# A nanobody on the helices of a crAss001_48 related protein

The target is a crAss001_48 related protein from Tenacibaculum piscium, possibly one domain of it, and the binder is a 121-residue nanobody.

Target sequence: MNELRTKLITEANELNEKIDKLATFMDTDAFYEIDPLQSMLLGIQLNSMLSYYKTLETRVELMDVR

Starting design: QVQLQESGGGLVQPGGSLRLSCAASGRTSDIVRMSWFRQAPGKEREFVATAGRLPGSVFYADSVQGRFTVSRDNAKNTVYLQMNSLKPEDTAVYYCAILTYSASTGARTYWGQGTQVTVSS

This is the structural model for those sequences.
């Protein structure tokens, strides 16, 4: 495993932890108590983080094919 | 589009162990992470553990760290929760949750029906 692959896995795992915390918060009653515009933006934020995560995941998987 | 089936719950004495399984079927290629949540009577649903596809992509709630182990079998699209050193406060309905993502559908969360875990004191 090369140094780049390790960095990508580390970054992806750190991002996945943040995704998990955000998704968990969005599944609580407290989420419905925040400003409605912020709640909408958190949904957009979650989708943006997932797009980035899938990109990192794919980069790692392509390195393993080689 | 994704169907989930939890199993493995039951009644166990304090200090005992159980192994939960959650099998996903249907359109499974978009699965990003497979997670466990639990809900005790009168309490809010809480996060337990999650597994992603990449090595080391496991995360736990502080209350279960060191006692529970999450793993997944990607070939079977199945996540497992090995629960050791069970305590009465672990008594809850345990839910499997699957997060999917694609550019066309965005993020989607699928919930199982739940499996009861009871730790009698």

Residues are numbered sequentially along each chain, not by an antibody scheme. All structures and binding outcomes here are computed, and experiments might show otherwise.

The starting design lies across the target's helices. Binder R33, F47 and T50 gather around target D20, while CDR2 runs from target N13, N16 and E17 to E57, V60 and E61. Binder V32, L99 and Y101 meet target L50, and the backbone of binder A107 hydrogen bonds to target N47. Each variant is built on the best design so far, called the baseline.

## The aromatic contacts and the CDR2 loop

Y101R replaces a CDR3 tyrosine that rests against target L50, S51 and K54. With it installed, the nanobody is predicted to be a far inferior binder. No reliable docked arrangement emerges, so its contacts cannot be read. Plausibly, arginine gives up the ring's flat packing surface and brings a positive charge near target K54. The edit is dropped.

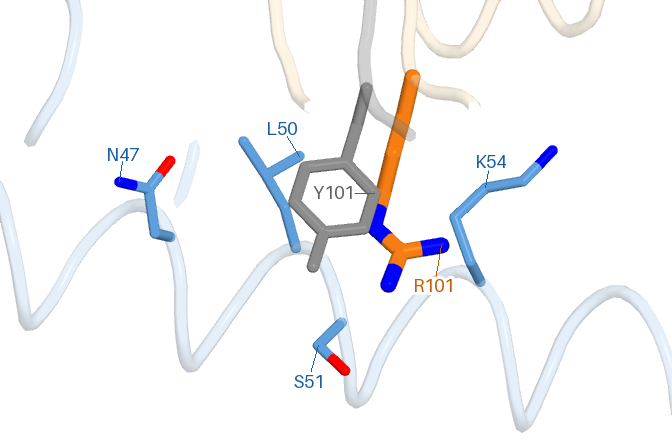
Y101R is overlaid on the earlier complex near target N47, L50, S51 and K54, with the old side chain gray, the new one orange and target residues blue. The close-ups each come from a single predicted structure, whose polar contacts are dashed; a bond that most other predictions lack is treated as absent in the text.

F59R changes a CDR2 phenylalanine lying against target N13, N16 and E17. Predicted binding after this edit is better than the baseline's. The arginine stays against E17 and forms a salt bridge with target D20, while binder R33 shifts its packing toward target N16. This polar, acidic patch probably suits a cation more than a nonpolar ring. F59R is carried forward.

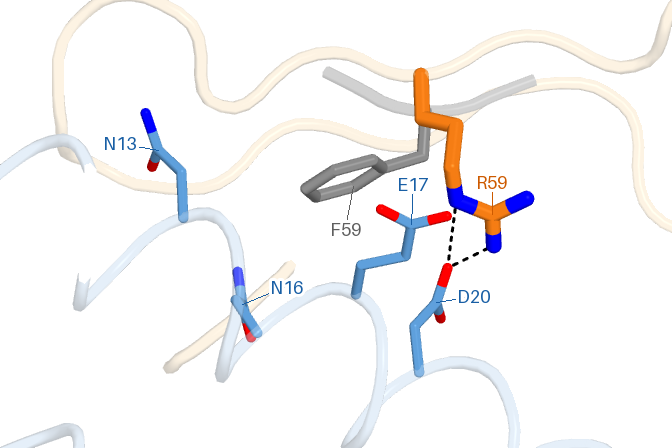
F59R is shown with target N13, N16, E17 and D20.

G56S adds a side chain to a CDR2 glycine whose backbone hydrogen bonds to target N13. This variant is a much weaker binder than the baseline in the prediction, and no dependable placement is found for it. The loop may need a backbone conformation or a close approach that only glycine allows. G56 stays.

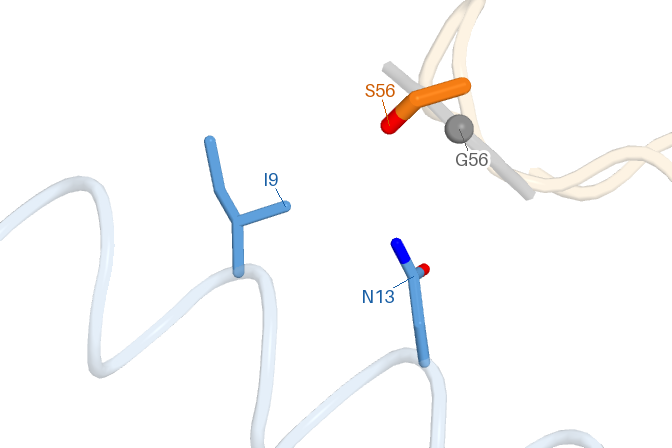
G56S is overlaid on the earlier complex beside target I9 and N13.

R59T shortens the arginine that contacts target E17 and pairs with D20. With threonine installed, the model gives an inferior binder. The new side chain only grazes E17 and the salt bridge is gone, presumably because threonine has neither the reach nor the charge. R59 stays.

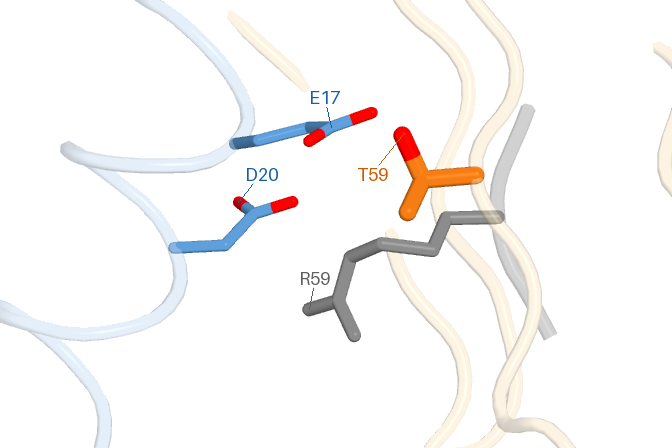
R59T is shown with target E17 and D20.

## CDR3 near target N47 and the charged side chains of CDR2

G106D alters a CDR3 glycine that only brushes target N47. Computed binding afterward is on par with the baseline. The aspartate lies against N47 and hydrogen bonds to it, but that bond may merely repay the cost of taking a charged group away from water. The edit is not kept.

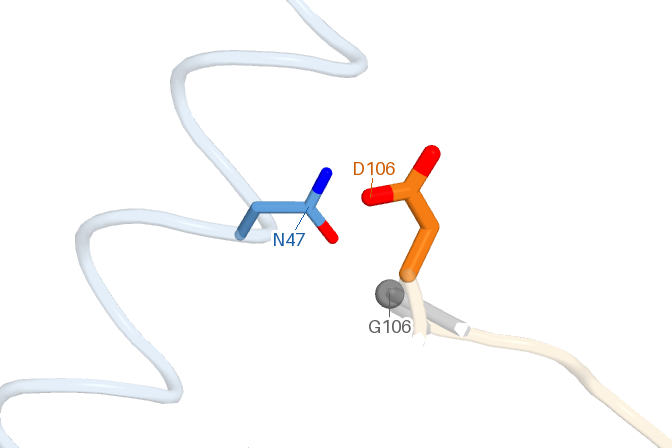
G106D is shown with target N47.

R53K, S57G and G106L come together. In the baseline, binder R53 lies against target E57, while binder S57 and G106 make glancing contact with target N13 and N47, respectively. The variant is predicted to bind more strongly than the baseline. K53 keeps the E57 contact and forms a salt bridge with target E61, G57 remains just in touch with N13, and L106 settles against N47. Charge pairing, loop freedom and added packing could each help, and none can be credited alone. All three edits are carried forward.

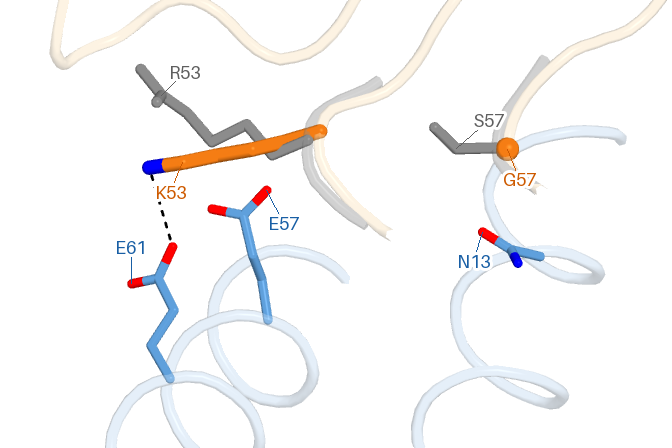
R53K and S57G are shown with target N13, E57 and E61.

R59E reverses the charge of the side chain that meets target E17 and D20. With it installed, the nanobody is expected to be an inferior binder. The glutamate still touches E17, now placing one negative charge beside another, and the D20 salt bridge is lost. This supports the reading that the patch prefers a cation. R59 stays.

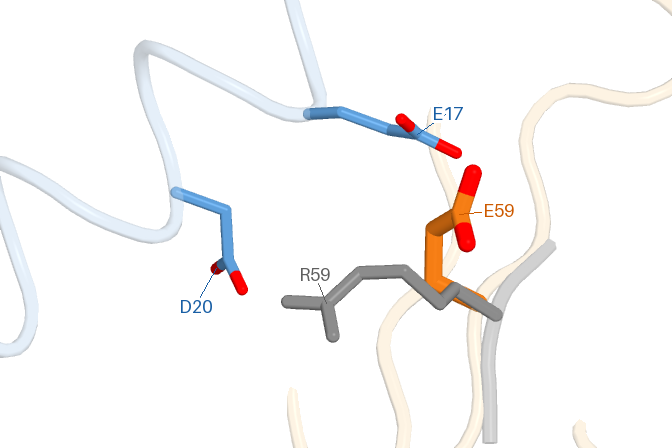
R59E is shown with target E17 and D20.

A107W enlarges a CDR3 alanine that touches target L46 and hydrogen bonds to N47 through its backbone. Modelled binding after the edit matches the baseline. The tryptophan keeps that bond, spreads over target M26, L46, N47 and L50, and hydrogen bonds to the backbone of target G43. There is evidently room for it, but the contacts do not explain why it brings no gain. A107 stays.

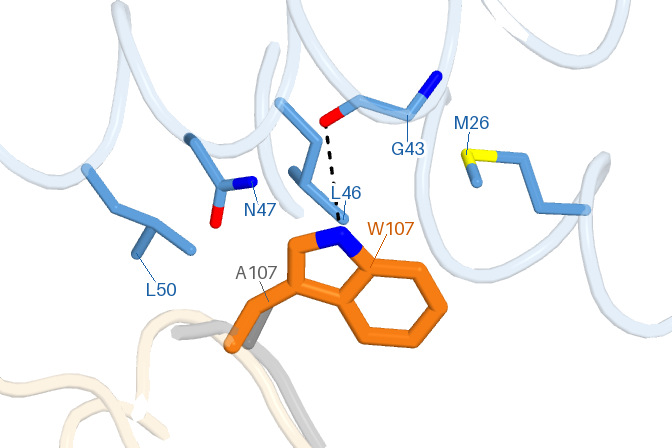
A107W is shown with target M26, G43, L46, N47 and L50.

## CDR1 and its neighbors

R33N replaces a CDR1 arginine that lies against target D20 and forms a salt bridge with it. This variant is a far stronger binder than the baseline in the prediction. The asparagine hydrogen bonds to target N16, and the framework gains contacts: binder F37 meets target T24, and binder E44 reaches target T28 and the backbone of D29. With binder R59 already paired to D20, a second arginine may be redundant and bulky, and a small polar residue may let the nanobody seat better. R33N is carried forward.

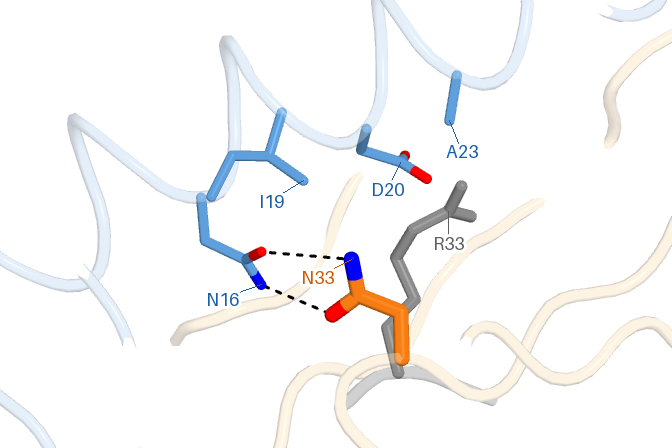
R33N is shown with target N16, I19, D20 and A23.

N33F puts a ring in place of the asparagine bonded to target N16. With it installed, the nanobody is computed to be a far inferior binder. The phenylalanine touches target N16, I19, D20 and Y53, but the hydrogen bond disappears, as do binder E44's contacts with target T28 and D29. As with arginine, bulk here seems to interfere with seating the framework. N33 stays.

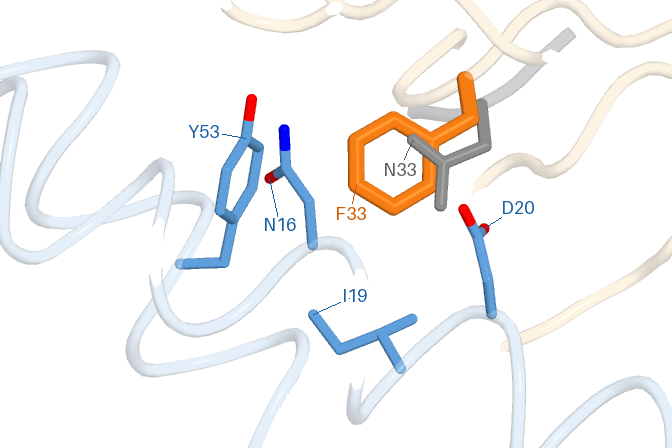
N33F is shown with target N16, I19, D20 and Y53.

V32I, R59K and L99K are made together. Binder V32 rests on target L50 and Y53, and binder L99 on L50. Binder R59 lies along target D20 and K21, pairing with D20 and hydrogen bonding to T24. Predicted binding after these edits is much worse than the baseline's. The nanobody shifts: I32 keeps only Y53, K59 finds no lasting partner, and K99 moves to target A23. Losing hydrophobic cover on L50 and losing the D20 salt bridge are both plausible causes, but they cannot be separated. None of the edits is kept.

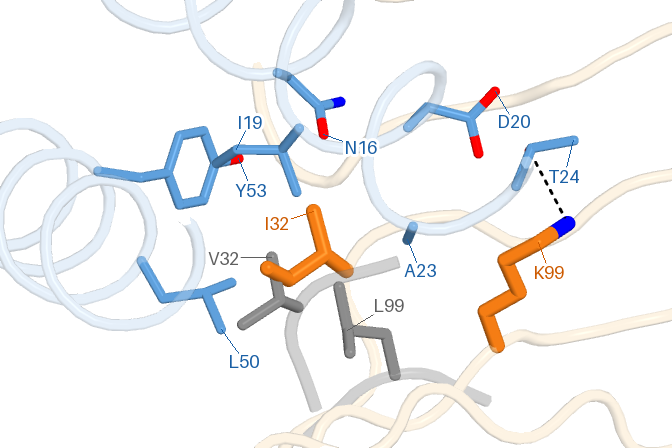
V32I and L99K are shown with target N16, I19, D20, A23, T24, L50 and Y53.

## The surfaces around target L50 and D20

Y101Q replaces the tyrosine that now spans target N47, L50, S51 and K54. The variant is predicted to be a weaker binder than the baseline. Glutamine hydrogen bonds to N47, including its backbone, and still touches L50, but no longer covers S51 or K54. The new bonds apparently do not make up for a broad ring lying on the helix. Y101 stays.

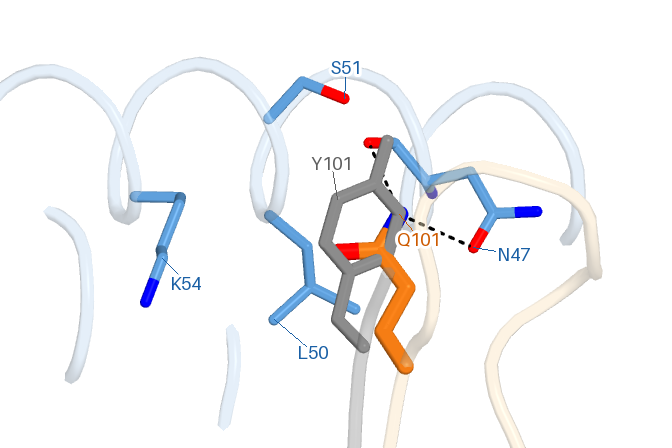
Y101Q is shown with target N47, L50, S51 and K54.

T50N changes a CDR2 threonine that sits against target D20 and hydrogen bonds to it. With asparagine installed, the model gives an equivalent binder. The new side chain remains against D20 without the hydrogen bond, and some framework contacts with target T24, T28 and D29 lapse. That bond seems dispensable, at least when the replacement is small and polar. The edit is not kept.

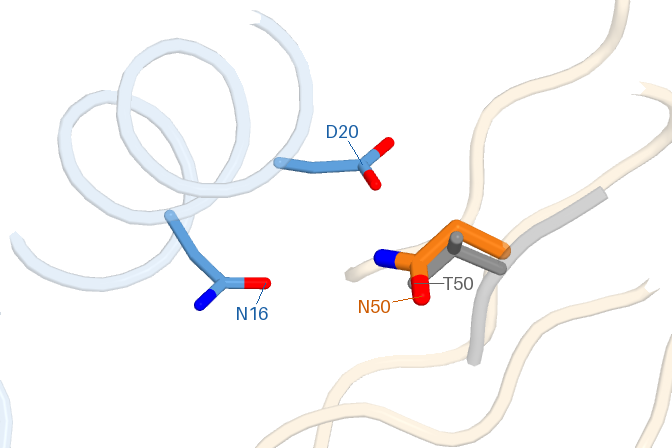
T50N is shown with target N16 and D20.

G52Y places a large side chain on a CDR2 glycine that just reaches target N16. Binding after the edit is expected to be level with the baseline. The tyrosine lies over target N16, E17 and D20 and hydrogen bonds to D20, while binder L99 loses target L50. Gain and loss may cancel. G52 stays.

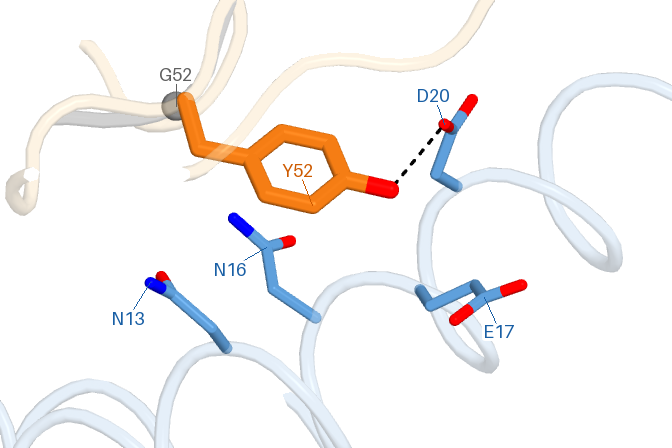
G52Y is shown with target N13, N16, E17 and D20.

G52Q, Y101T and A107H are combined. They alter the binder glycine near target N16, the tyrosine across target N47, L50, S51 and K54, and the alanine at target L46 and N47. This variant is a far weaker binder than the baseline in the model. The nanobody moves, with Q52 hydrogen bonding to target N13 and Y53, T101 keeping only L50 and K54, and H107 making no persistent contact. Removal of the ring at 101 fits the earlier losses there, though no single edit is isolated. All three are dropped.

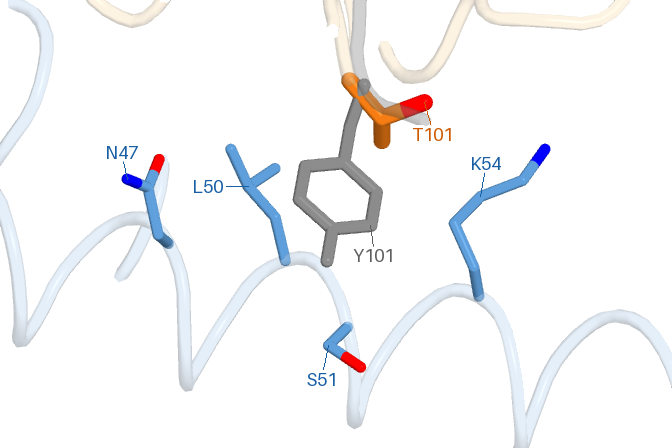
Y101T is shown with target N47, L50, S51 and K54.

## CDR2 and CDR3 along the helices

K53A removes the CDR2 lysine that forms salt bridges with target E57 and E61. With alanine installed, the nanobody is predicted to be an equivalent binder. A53 only skims target Y53 and E57, so the salt bridges seem to contribute little, perhaps because water competes well for these charges. The baseline keeps K53.

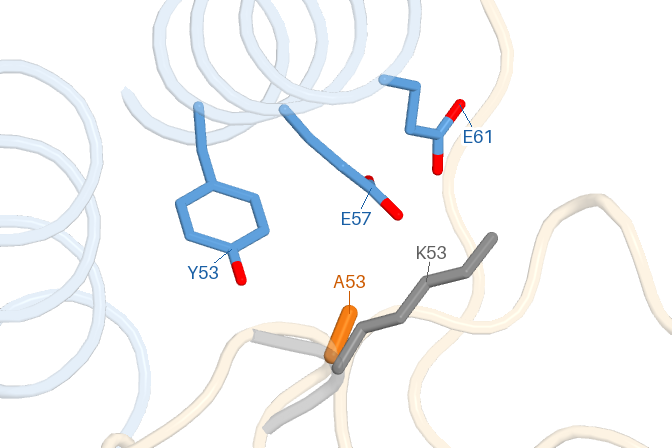
K53A is shown with target Y53, E57 and E61.

T50I replaces the threonine hydrogen bonded to target D20. Computed binding afterward is worse than the baseline's. Isoleucine still contacts D20, and binder E44 loses target T28 and its bond to the D29 backbone. Since asparagine also gives up the D20 hydrogen bond without a penalty, the likelier problem is a nonpolar group pressed against a carboxylate. T50 stays.

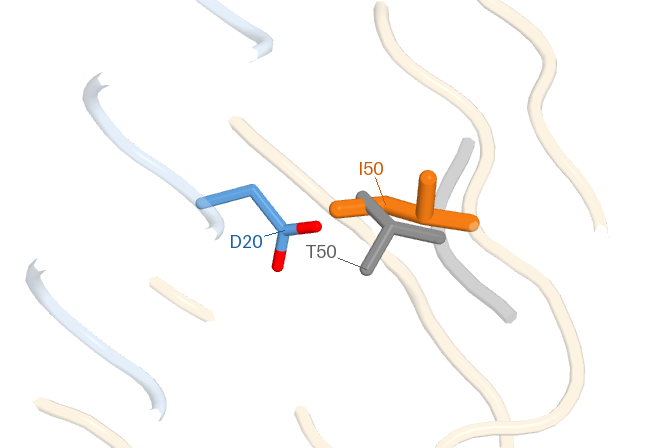
T50I is shown with target D20.

Y101F removes the hydroxyl from the tyrosine lying on target N47, L50, S51 and K54. The variant is no different from the baseline in predicted binding. Phenylalanine keeps N47, L50 and S51, although it no longer reaches K54. Set beside the arginine and glutamine results, this suggests that the ring matters and the hydroxyl is optional. The baseline keeps Y101.

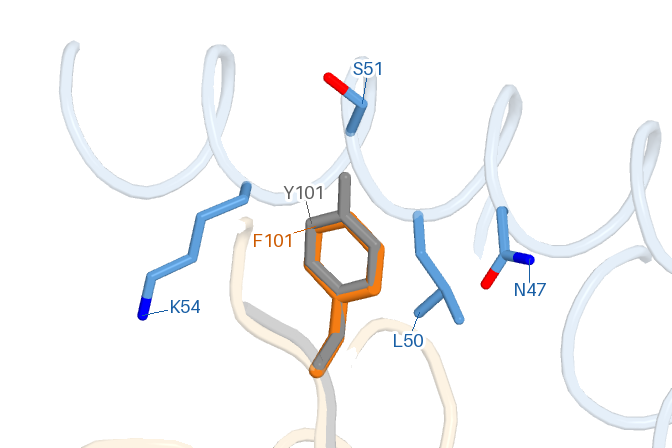
Y101F is shown with target N47, L50, S51 and K54.

G57L enlarges a CDR2 glycine in light contact with target N13. With leucine installed, the model gives a far inferior binder. The side chain meets target N13 and Y53, while binder K53 loses its salt bridge to target E57, and binder R59 and E44 lose packing against target D20 and T28. Serine and glycine are both accommodated here, so leucine's bulk probably displaces the loop. G57 stays.

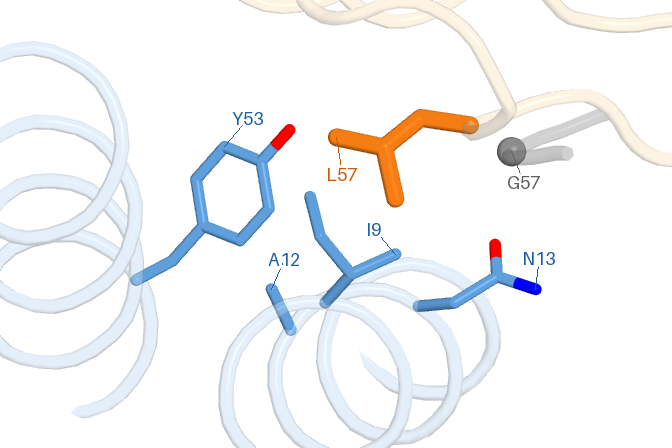
G57L is shown with target I9, A12, N13 and Y53.

## What the target wants from a binder

The best design carries R33N, R53K, S57G, F59R and G106L. It is predicted to bind far better than the starting design, and its interface is modelled with confidence.

Final design: QVQLQESGGGLVQPGGSLRLSCAASGRTSDIVNMSWFRQAPGKEREFVATAGKLPGGVRYADSVQGRFTVSRDNAKNTVYLQMNSLKPEDTAVYYCAILTYSASTLARTYWGQGTQVTVSS

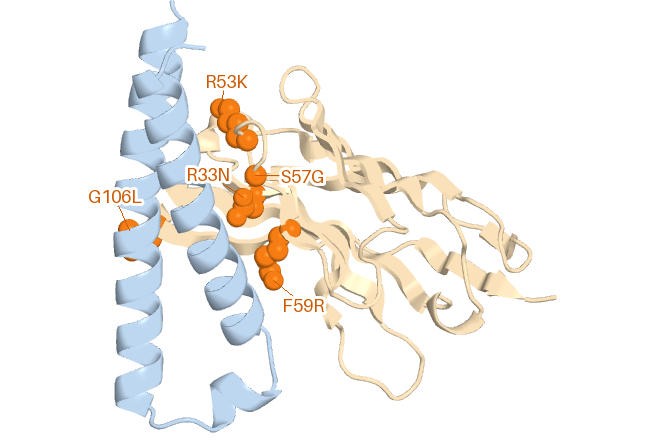
The final complex has the target in pale blue, the binder in pale orange and the side chains that differ from the start as orange spheres.

Around target N16, E17 and D20, the predictions favor arginine at binder position 59, a small polar asparagine at 33, and threonine or asparagine at 50. The preferred design also rests its framework on target T24, D27, T28 and D29. On the helix bearing target L50, the predictions favor an aromatic ring at binder position 101, either tyrosine or phenylalanine. Binder V32 and L99 flank it, though neither is tested alone. Near target N13, they favor glycine at binder 56 and a small residue at 57.

The changes to avoid are bulk at binder 33 or 57, even a serine at 56, a short or acidic residue at 59, a nonpolar isoleucine at 50, and loss of the ring at 101. Extra contacts from Y52, D106 or W107 bring no predicted gain, and the salt bridges from K53 can be removed at little predicted cost.